# Editing an antibody Fv against a Paenibacillus transcriptional repressor

The target is a transcriptional repressor from Paenibacillus: MAQSDLNQALQHIRSKNIPLTPQRYALLEYLYTRDSYTTVKDICDALNERYPHINATSVYSSLHVFKQLGLVRELAVNDTFLRYEAAICS

The starting Fv, numbered sequentially along its heavy (H:) and light (L:) chains, is: VH: QVQLVQSGAEVKKPGSSVKVSCKASGGTFSNSSVSWVRQAPGQGLEWMGRINLGRGKANYAQKFQGRVTITADKSTSTAYMELSSLRSEDTAVYYCARDDVEDDSSGDDIFEIVWGQGTAVTVSS VL: DIQMTQSPSSLSASVGDRVTITCRASQSGYSLLSWYQQKPGKAPKLLIYAGSFLASGVPSRFSGSGSGTDFTLTITSLQPEDFATYYCQQEGLRIDTFGQGTKVEIK

Predicted structure:
Amino acid sequence: MAQSDLNQALQHIRSKNIPLTPQRYALLEYLYTRDSYTTVKDICDALNERYPHINATSVYSSLHVFKQLGLVRELAVNDTFLRYEAAICS
Amino acid sequence: QVQLVQSGAEVKKPGSSVKVSCKASGGTFSNSSVSWVRQAPGQGLEWMGRINLGRGKANYAQKFQGRVTITADKSTSTAYMELSSLRSEDTAVYYCARDDVEDDSSGDDIFEIVWGQGTAVTVSS
Amino acid sequence: DIQMTQSPSSLSASVGDRVTITCRASQSGYSLLSWYQQKPGKAPKLLIYAGSFLASGVPSRFSGSGSGTDFTLTITSLQPEDFATYYCQQEGLRIDTFGQGTKVEIK
Repeated sequence: MAQSDLNQALQHIRSKNIPLTPQRYALLEYLYTRDSYTTVKDICDALNERYPHINATSVYSSLHVFKQLGLVRELAVNDTFLRYEAAICS
Repeated sequence: QVQLVQSGAEVKKPGSSVKVSCKASGGTFSNSSVSWVRQAPGQGLEWMGRINLGRGKANYAQKFQGRVTITADKSTSTAYMELSSLRSEDTAVYYCARDDVEDDSSGDDIFEIVWGQGTAVTVSS
Repeated sequence: DIQMTQSPSSLSASVGDRVTITCRASQSGYSLLSWYQQKPGKAPKLLIYAGSFLASGVPSRFSGSGSGTDFTLTITSLQPEDFATYYCQQEGLRIDTFGQGTKVEIK
């Protein structure tokens, strides 16, 4: 299910002729293989081990792109804390 | 763009160590990771490990855990791979490879991977 | 560490042929799958990343497909410069693994 949803998201990106860097792929994969929503901090902590340049700013930028594409959903918690999850579910 | 220049060929005796350097020109040092990959004569590519240059932490393939040490020197933009307790089967060409990522103004990162020229290491009596 | 198995280990082909190389991972779910080309005496060259995305400057006759544990590299019209050894690579957040390689030789 998670792998199938990720493949559908990747096909969507390819159909738009949008380049996808390895680090943005890793972000998308991270979200699509989780059972629950997550935070920018958790994303940074998970991905920075492989991609040293990743910080909150770069993660927000990537999440913005994915949200515009309908691949990621943004959730507000207590009007203060944002959470993120995969938007494509099967 | 980033170029990687490795140290010259080495001939080593069994039981000794070798330390190969990989110097980068260009790019932002702490924004990348450096991997080490070797290739014995007539054989395939073998991933040894990678150092995260921002965090200074290395991860190693299980086969090399305990024998390989990967380090970096920010002041010289140089990564190092040291392999100890050398055996004849460690005879190989050793490559460094670095991902080079630049953030662009549109929010898309630019990605390249750059390889060093390789360093031949021969282990023989 | 994940194991990557390529098939076939070698093949012979003619210019213009369609060539298919497969790569199987021992586990699913954690792979940025890349394909590399290597010619004798040279460093490897990235062709495909994330399973199906062409690297800069790579001709469109190269394509990647597959997901989970099974991945395929296809060359749709083999050219003289394509005779080389091809490797798949699974890239994890911590550990990477190469396949054993597939040598494509002129028939």

Every structure and binding effect described here comes from a computational prediction, not from a measurement.

## Mutant 1: L:Leu93 to His and L:Arg94 to Asn

Changing L:Leu93 to His and L:Arg94 to Asn in CDR-L3 gives a far poorer predicted binder than the starting design, which remains the incumbent, or best design so far. The leucine rests against target Arg50 (residues without a prefix always belong to the target), and the arginine forms a salt bridge with Glu49. The mutant cannot be placed reliably, so its contacts are unknown, and neither edit can be blamed alone.

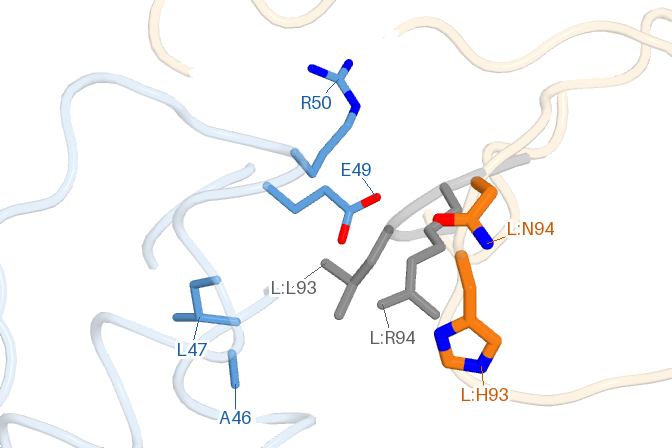
L:Leu93 to His and L:Arg94 to Asn near target Glu49 and Arg50, with old side chains in gray, new ones in orange and target residues in blue. These views use one predicted model apiece and draw its polar contacts as dashes; the text follows the consensus of the predictions, so the two can differ.

## Mutant 2: L:Leu93 to Gln

L:Leu93 to Gln alone makes a poorer predicted binder, again without a dependable pose. Leucine can lie along the hydrocarbon stem of an arginine such as target Arg50. Both polar replacements appear in losing mutants, which suggests that this position prefers a nonpolar side chain despite its charged neighbor.

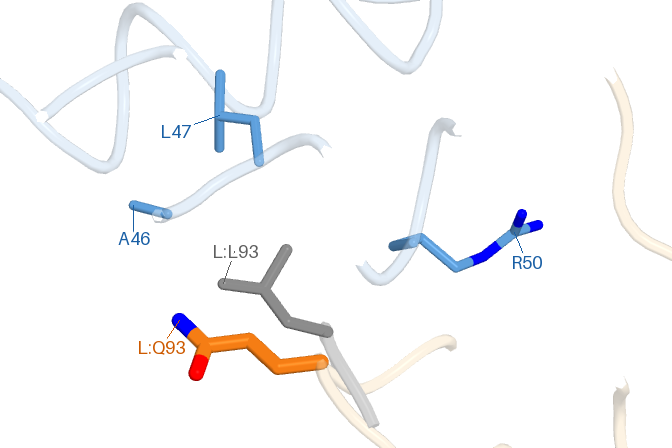
L:Leu93 to Gln beside target Ala46, Leu47 and Arg50.

## Mutant 3: H:Ser30 to Thr and H:Arg55 to Glu

With H:Ser30 to Thr in CDR-H1 and H:Arg55 to Glu in CDR-H2, the mutant is a comparable predicted binder, and the incumbent stays. Either residue at H:30 only grazes Pro52. H:Arg55 lies against Asn48 and Glu49, whereas the glutamate scarcely reaches Asn48. Tolerance of a charge reversal suggests that this contact contributes little.

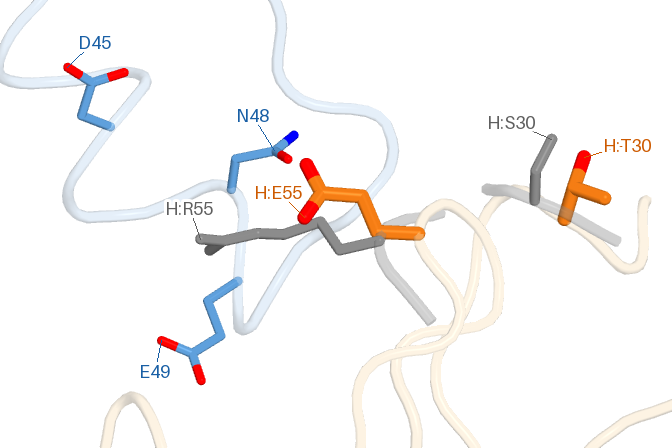
H:Arg55 to Glu and H:Ser30 to Thr, shown with target Asp45, Asn48 and Glu49.

## Mutant 4: L:Tyr30 to Arg

L:Tyr30 to Arg in CDR-L1 yields a better predicted binder, which becomes the incumbent. Both side chains merely brush Glu29, and elsewhere the backbone of L:Ser52 loses its hydrogen bond to Arg14, so the contacts do not explain the gain. Longer-range attraction between the arginine and Glu29 is one possibility.

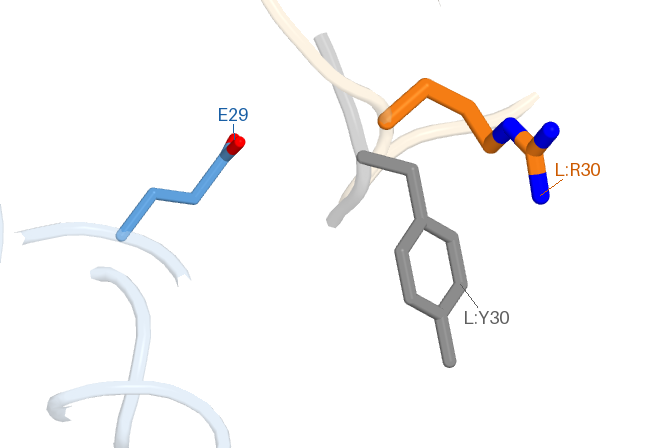
L:Tyr30 to Arg next to target Glu29.

## Mutant 5: H:Arg50 to Asp and L:Tyr49 to Glu

Combining H:Arg50 to Asp in CDR-H2 with L:Tyr49 to Glu in the framework produces a much poorer predicted binder. H:Arg50 sits against the target's own Arg50, so an acid might be expected to relieve repulsion. L:Tyr49, however, covers Leu20, Thr21 and Pro22 and hydrogen-bonds to the Leu20 backbone, and burying a charge against that uncharged stretch could be costly. No credible pose emerges, and the two effects cannot be separated.

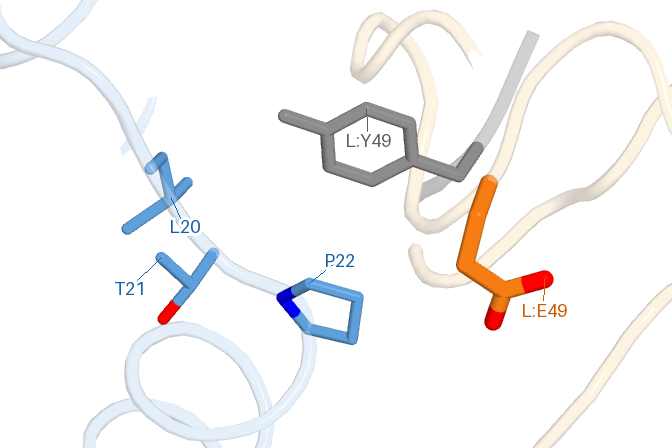
L:Tyr49 to Glu with target Leu20, Thr21 and Pro22.

## Mutant 6: H:Ser33 to Glu and L:Arg94 to Ile

The mutant carrying H:Ser33 to Glu in CDR-H1 and L:Arg94 to Ile is a far poorer predicted binder and has no trustworthy pose. In the incumbent, the serine hydrogen-bonds to the backbone of target Arg50, while L:Arg94 leans on Glu49, now without a salt bridge. A long, charged glutamate may not fit where a small serine approaches the target's main chain, although this pair alone cannot establish that.

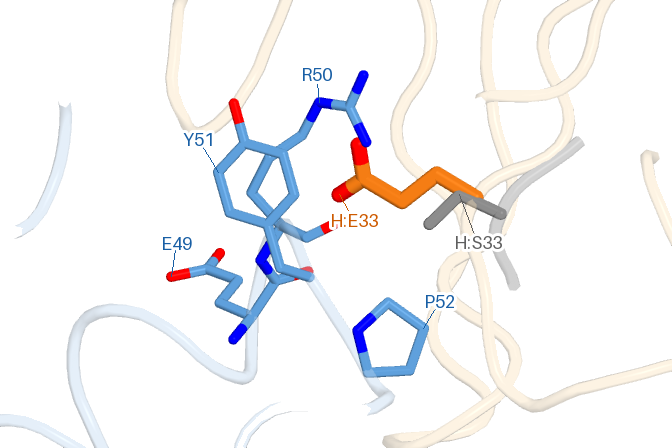
H:Ser33 to Glu, overlaid on the incumbent's pose, with target Glu49, Arg50, Tyr51 and Pro52.

## Mutant 7: L:Ser52 to Arg and L:Phe53 to Ile

In CDR-L2, L:Ser52 to Arg and L:Phe53 to Ile together make a much poorer predicted binder. The serine hydrogen-bonds to Arg14, and the phenylalanine nestles among Leu10, Ile13, Arg14 and Leu20. The mutant's placement is too uncertain to read. Repulsion from Arg14 and the loss of a broad ring over a largely hydrophobic patch are both plausible causes.

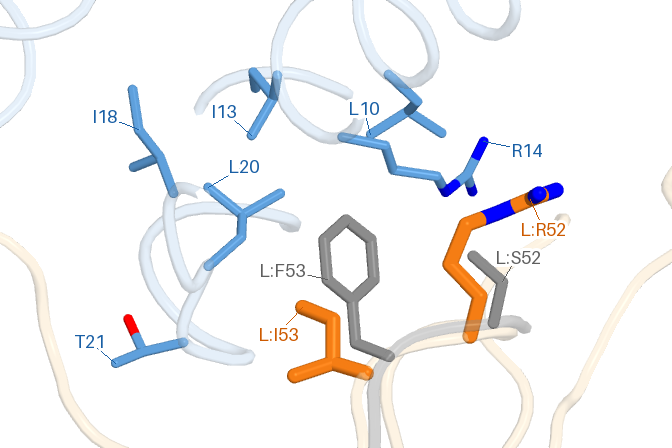
L:Ser52 to Arg and L:Phe53 to Ile, overlaid on the incumbent's pose, with target Leu10, Ile13, Arg14 and Leu20.

## Mutant 8: L:Arg30 to Gly and L:Arg94 to Tyr

A poorer predicted binder results from L:Arg30 to Gly with L:Arg94 to Tyr. Locally little changes, since L:30 still skims Glu29 and the tyrosine keeps contact with Glu49. Further away, H:Arg55 gains a salt bridge to Glu49 and H:Phe111 loses touch with Thr21. Glycine removes a positive charge and may loosen CDR-L1, but the tyrosine could also be responsible.

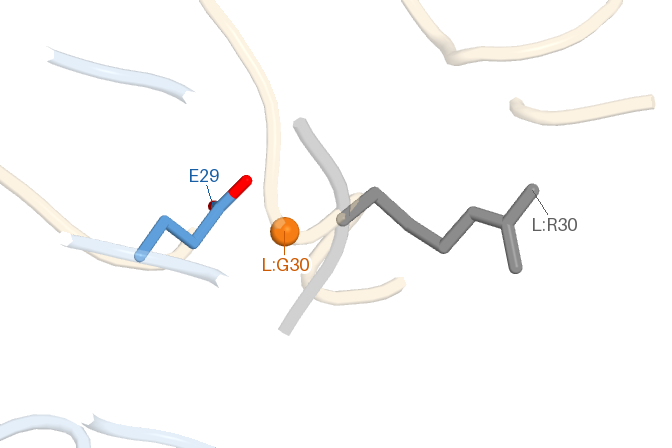
L:Arg30 to Gly near target Glu29.

## Mutant 9: L:Arg94 to Ile

On its own, L:Arg94 to Ile leaves a roughly equivalent predicted binder and is not kept. Isoleucine has only marginal contact with Glu49, so the arginine's closer fit seems dispensable. Because mutant 6 makes this edit on the same incumbent, its large loss points to H:Ser33 to Glu, alone or in combination.

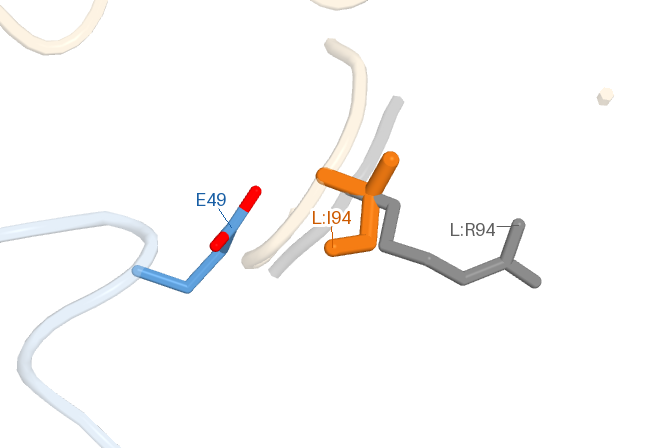
L:Arg94 to Ile beside target Glu49.

## Mutant 10: H:Ser33 to Ala, H:Asp109 to Glu and L:Leu32 to Ser

Together, H:Ser33 to Ala, H:Asp109 to Glu in CDR-H3 and L:Leu32 to Ser in CDR-L1 give a far better predicted binder, and all three edits enter the incumbent. H:Ala33 trades the hydrogen bond to the target Arg50 backbone for nonpolar contact with Pro52. H:Asp109 lies against Thr21, Gln23 and Arg24 and pairs with the charge of Arg24, while the longer glutamate hydrogen-bonds to Gln23 instead. L:Ser32 touches Tyr25 as the leucine does, and L:Glu91 loses its salt bridge to target Arg50.

No single edit can take the credit. Still, the contrast between alanine and glutamate at H:33 fits the idea that small size matters more there than hydrogen bonding.

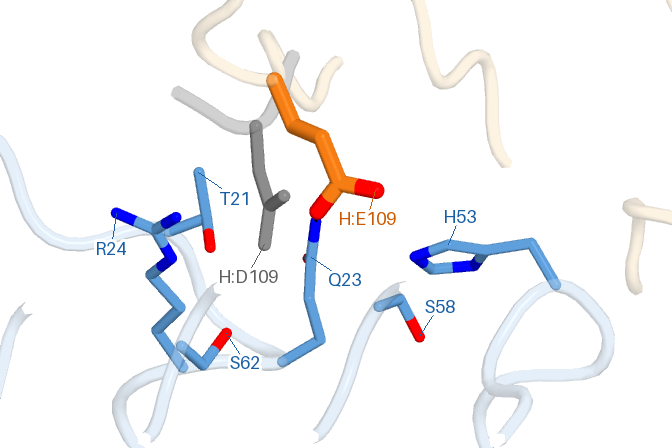
H:Asp109 to Glu with target Thr21, Gln23, Arg24 and His53.

## Mutant 11: H:Asp108 to Asn, L:Ser52 to Ala and L:Glu91 to Val

After H:Asp108 to Asn in CDR-H3, L:Ser52 to Ala and L:Glu91 to Val in CDR-L3, the Fv is a poorer predicted binder. Neither residue at H:108 engages the target consistently. L:Ala52 touches Arg14 but lacks the serine's hydrogen bond, and L:91 exchanges a faint contact with Tyr51 for one with target Arg50. Meanwhile, L:Arg30 gives up the salt bridge to Glu29 that it has in this incumbent and hydrogen-bonds to Thr33. The lost polar interactions may account for the decline.

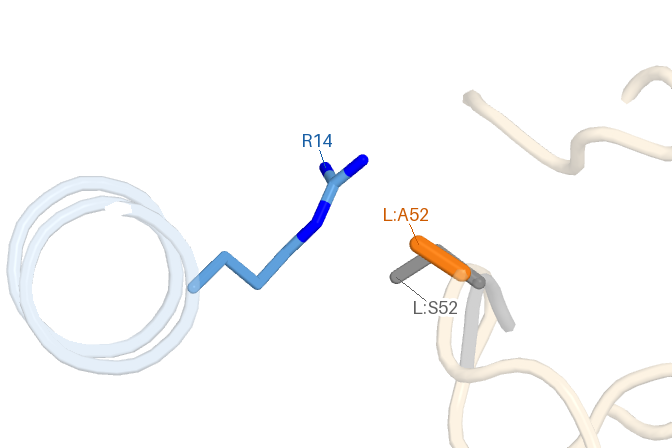
L:Ser52 to Ala next to target Arg14.

## Mutant 12: L:Ser52 to Pro and L:Phe53 to Pro

L:Ser52 to Pro with L:Phe53 to Pro creates a far poorer predicted binder. L:Pro52 meets Arg14 without a hydrogen bond, and L:Pro53 reaches only Leu20, where the phenylalanine also covers Leu10 and Arg14. Nearby, L:Tyr49 loses its bond to the Leu20 backbone, perhaps because consecutive prolines reshape the loop. Salt bridges gained from H:Asp108 to Arg24 and from L:Glu91 to target Arg50 do not compensate.

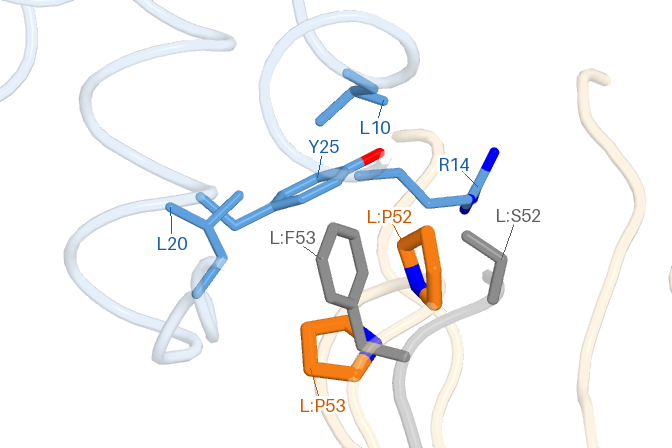
L:Ser52 to Pro and L:Phe53 to Pro with target Leu10, Arg14, Leu20 and Tyr25.

## Mutant 13: L:Ser31 to Leu and L:Tyr49 to Met

Pairing L:Ser31 to Leu in CDR-L1 with L:Tyr49 to Met produces a better predicted binder, which takes over as incumbent. The leucine gives up the serine's hydrogen bond to Gln3, keeps its backbone bond to Glu29, and settles against Ala26 and target Arg50. The methionine retains contact with Pro22 but loses Thr21 and the bond to the Leu20 backbone.

The heavy chain adjusts too. H:Asn31 gains a main-chain hydrogen bond with His53 and H:Glu109 bonds to Thr21, while H:Lys57 and H:Asn59 release Glu49. Added nonpolar contact at L:31 is a reasonable explanation, though neither edit is tested alone.

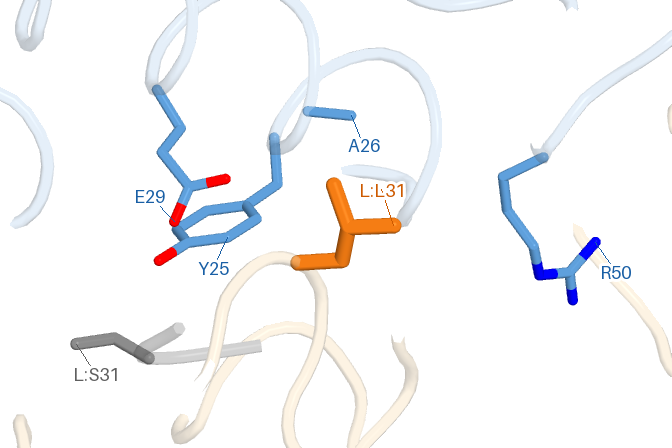
L:Ser31 to Leu, with the earlier binder overlaid on the mutant's pose, near target Tyr25, Ala26, Glu29 and Arg50.

## Mutant 14: H:Glu109 to Gln

H:Glu109 to Gln gives a similar predicted binder, so the glutamate stays. Glutamine keeps the hydrogen bond to Gln23 and contact with Arg24, but loses the Arg24 salt bridge and the Thr21 bond. The H:Asn31 bond to His53 also disappears. Reaching Gln23 with a polar group therefore seems to matter more than carrying a charge.

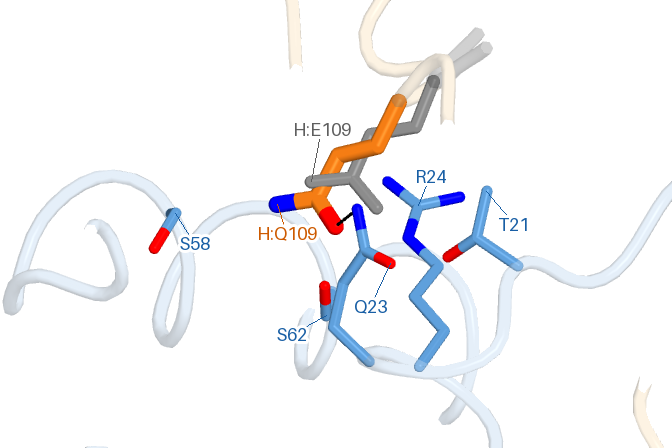
H:Glu109 to Gln with target Thr21, Gln23 and Arg24.

## Mutant 15: L:Arg30 to His and L:Phe53 to Met

With L:Arg30 to His and L:Phe53 to Met, the mutant is a much poorer predicted binder. L:30 remains at the fringe near Glu29. The larger visible change is at L:53, where phenylalanine spans Ile13, Arg14, Pro19 and Leu20 but methionine meets only Leu20. The L:Ser52 backbone also lets go of Arg14. A flexible hydrophobic chain may be no substitute for the ring, although reduced charge at L:30 could contribute.

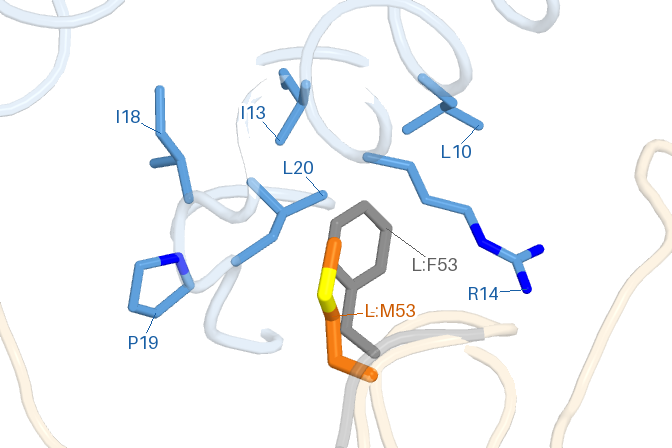
L:Phe53 to Met among target Ile13, Arg14, Pro19 and Leu20.

## Mutant 16: H:Phe111 to Tyr and L:Leu31 to Ile

H:Phe111 to Tyr in CDR-H3 and L:Leu31 to Ile add up to a poorer predicted binder. The tyrosine sits on Thr21 and Pro22 just as phenylalanine does. Isoleucine keeps Ala26, swaps target Arg50 for Tyr51 and loses the backbone bond to Glu29, while H:Glu109 loses its bond to Thr21. Branching close to the backbone may shift CDR-L1, but the added hydroxyl at H:111 cannot be excluded as the cause.

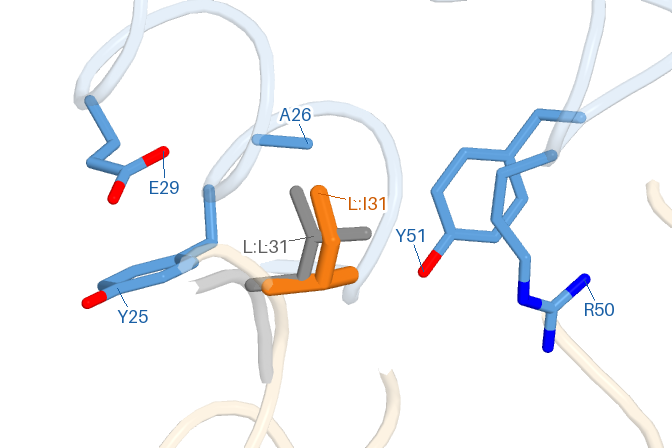
L:Leu31 to Ile with target Ala26, Glu29, Arg50 and Tyr51.

## The final design and what the predictions favor

Mutant 13 is the best overall and a far better predicted binder than the start, with a confidently modelled interface. It carries H:Ser33 to Ala, H:Asp109 to Glu, L:Tyr30 to Arg, L:Ser31 to Leu, L:Leu32 to Ser and L:Tyr49 to Met.

Its sequence is: VH: QVQLVQSGAEVKKPGSSVKVSCKASGGTFSNSAVSWVRQAPGQGLEWMGRINLGRGKANYAQKFQGRVTITADKSTSTAYMELSSLRSEDTAVYYCARDDVEDDSSGDEIFEIVWGQGTAVTVSS VL: DIQMTQSPSSLSASVGDRVTITCRASQSGRLSLSWYQQKPGKAPKLLIMAGSFLASGVPSRFSGSGSGTDFTLTITSLQPEDFATYYCQQEGLRIDTFGQGTKVEIK

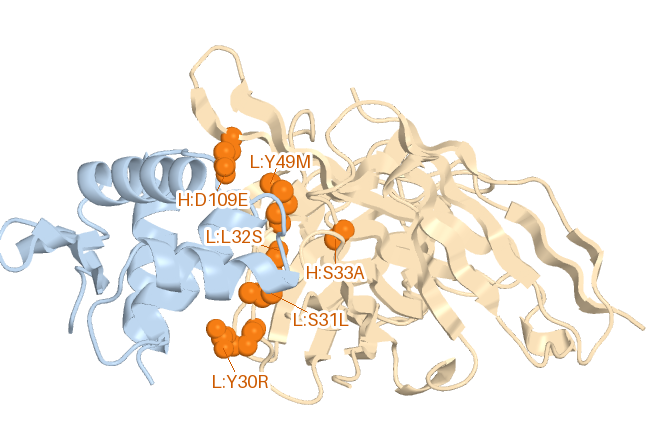
The whole final complex, with the target in pale blue, the binder in pale orange and side chains that differ from the start as orange spheres.

On the light chain, the predictions favor phenylalanine at L:53 over the Ile13, Arg14 and Leu20 patch, next to a small hydrogen-bonding residue at L:52. Every mutant lacking that ring fares far worse, though each carries a second edit. They also favor leucine at L:31 and L:93, and arginine at L:30 near Glu29, the only gain traced to a single edit. An uncharged side chain at L:49 appears to suit Pro22.

On the heavy chain, they favor a small residue at H:33 beside Pro52 and a polar one at H:109 long enough to bond with Gln23. H:Phe111 covers Thr21 and Pro22 in the final model, where H:Asp99 and L:Glu91 pair with target Arg50 and H:Asn52 bonds to the Asn48 and Glu49 backbone, although no mutant isolates these contributions.

H:55 and L:94 appear to tolerate some change. The predictions argue against polar replacements at L:93 and glutamate at H:33 and, less directly, against prolines in CDR-L2 and acids placed together at H:50 and L:49.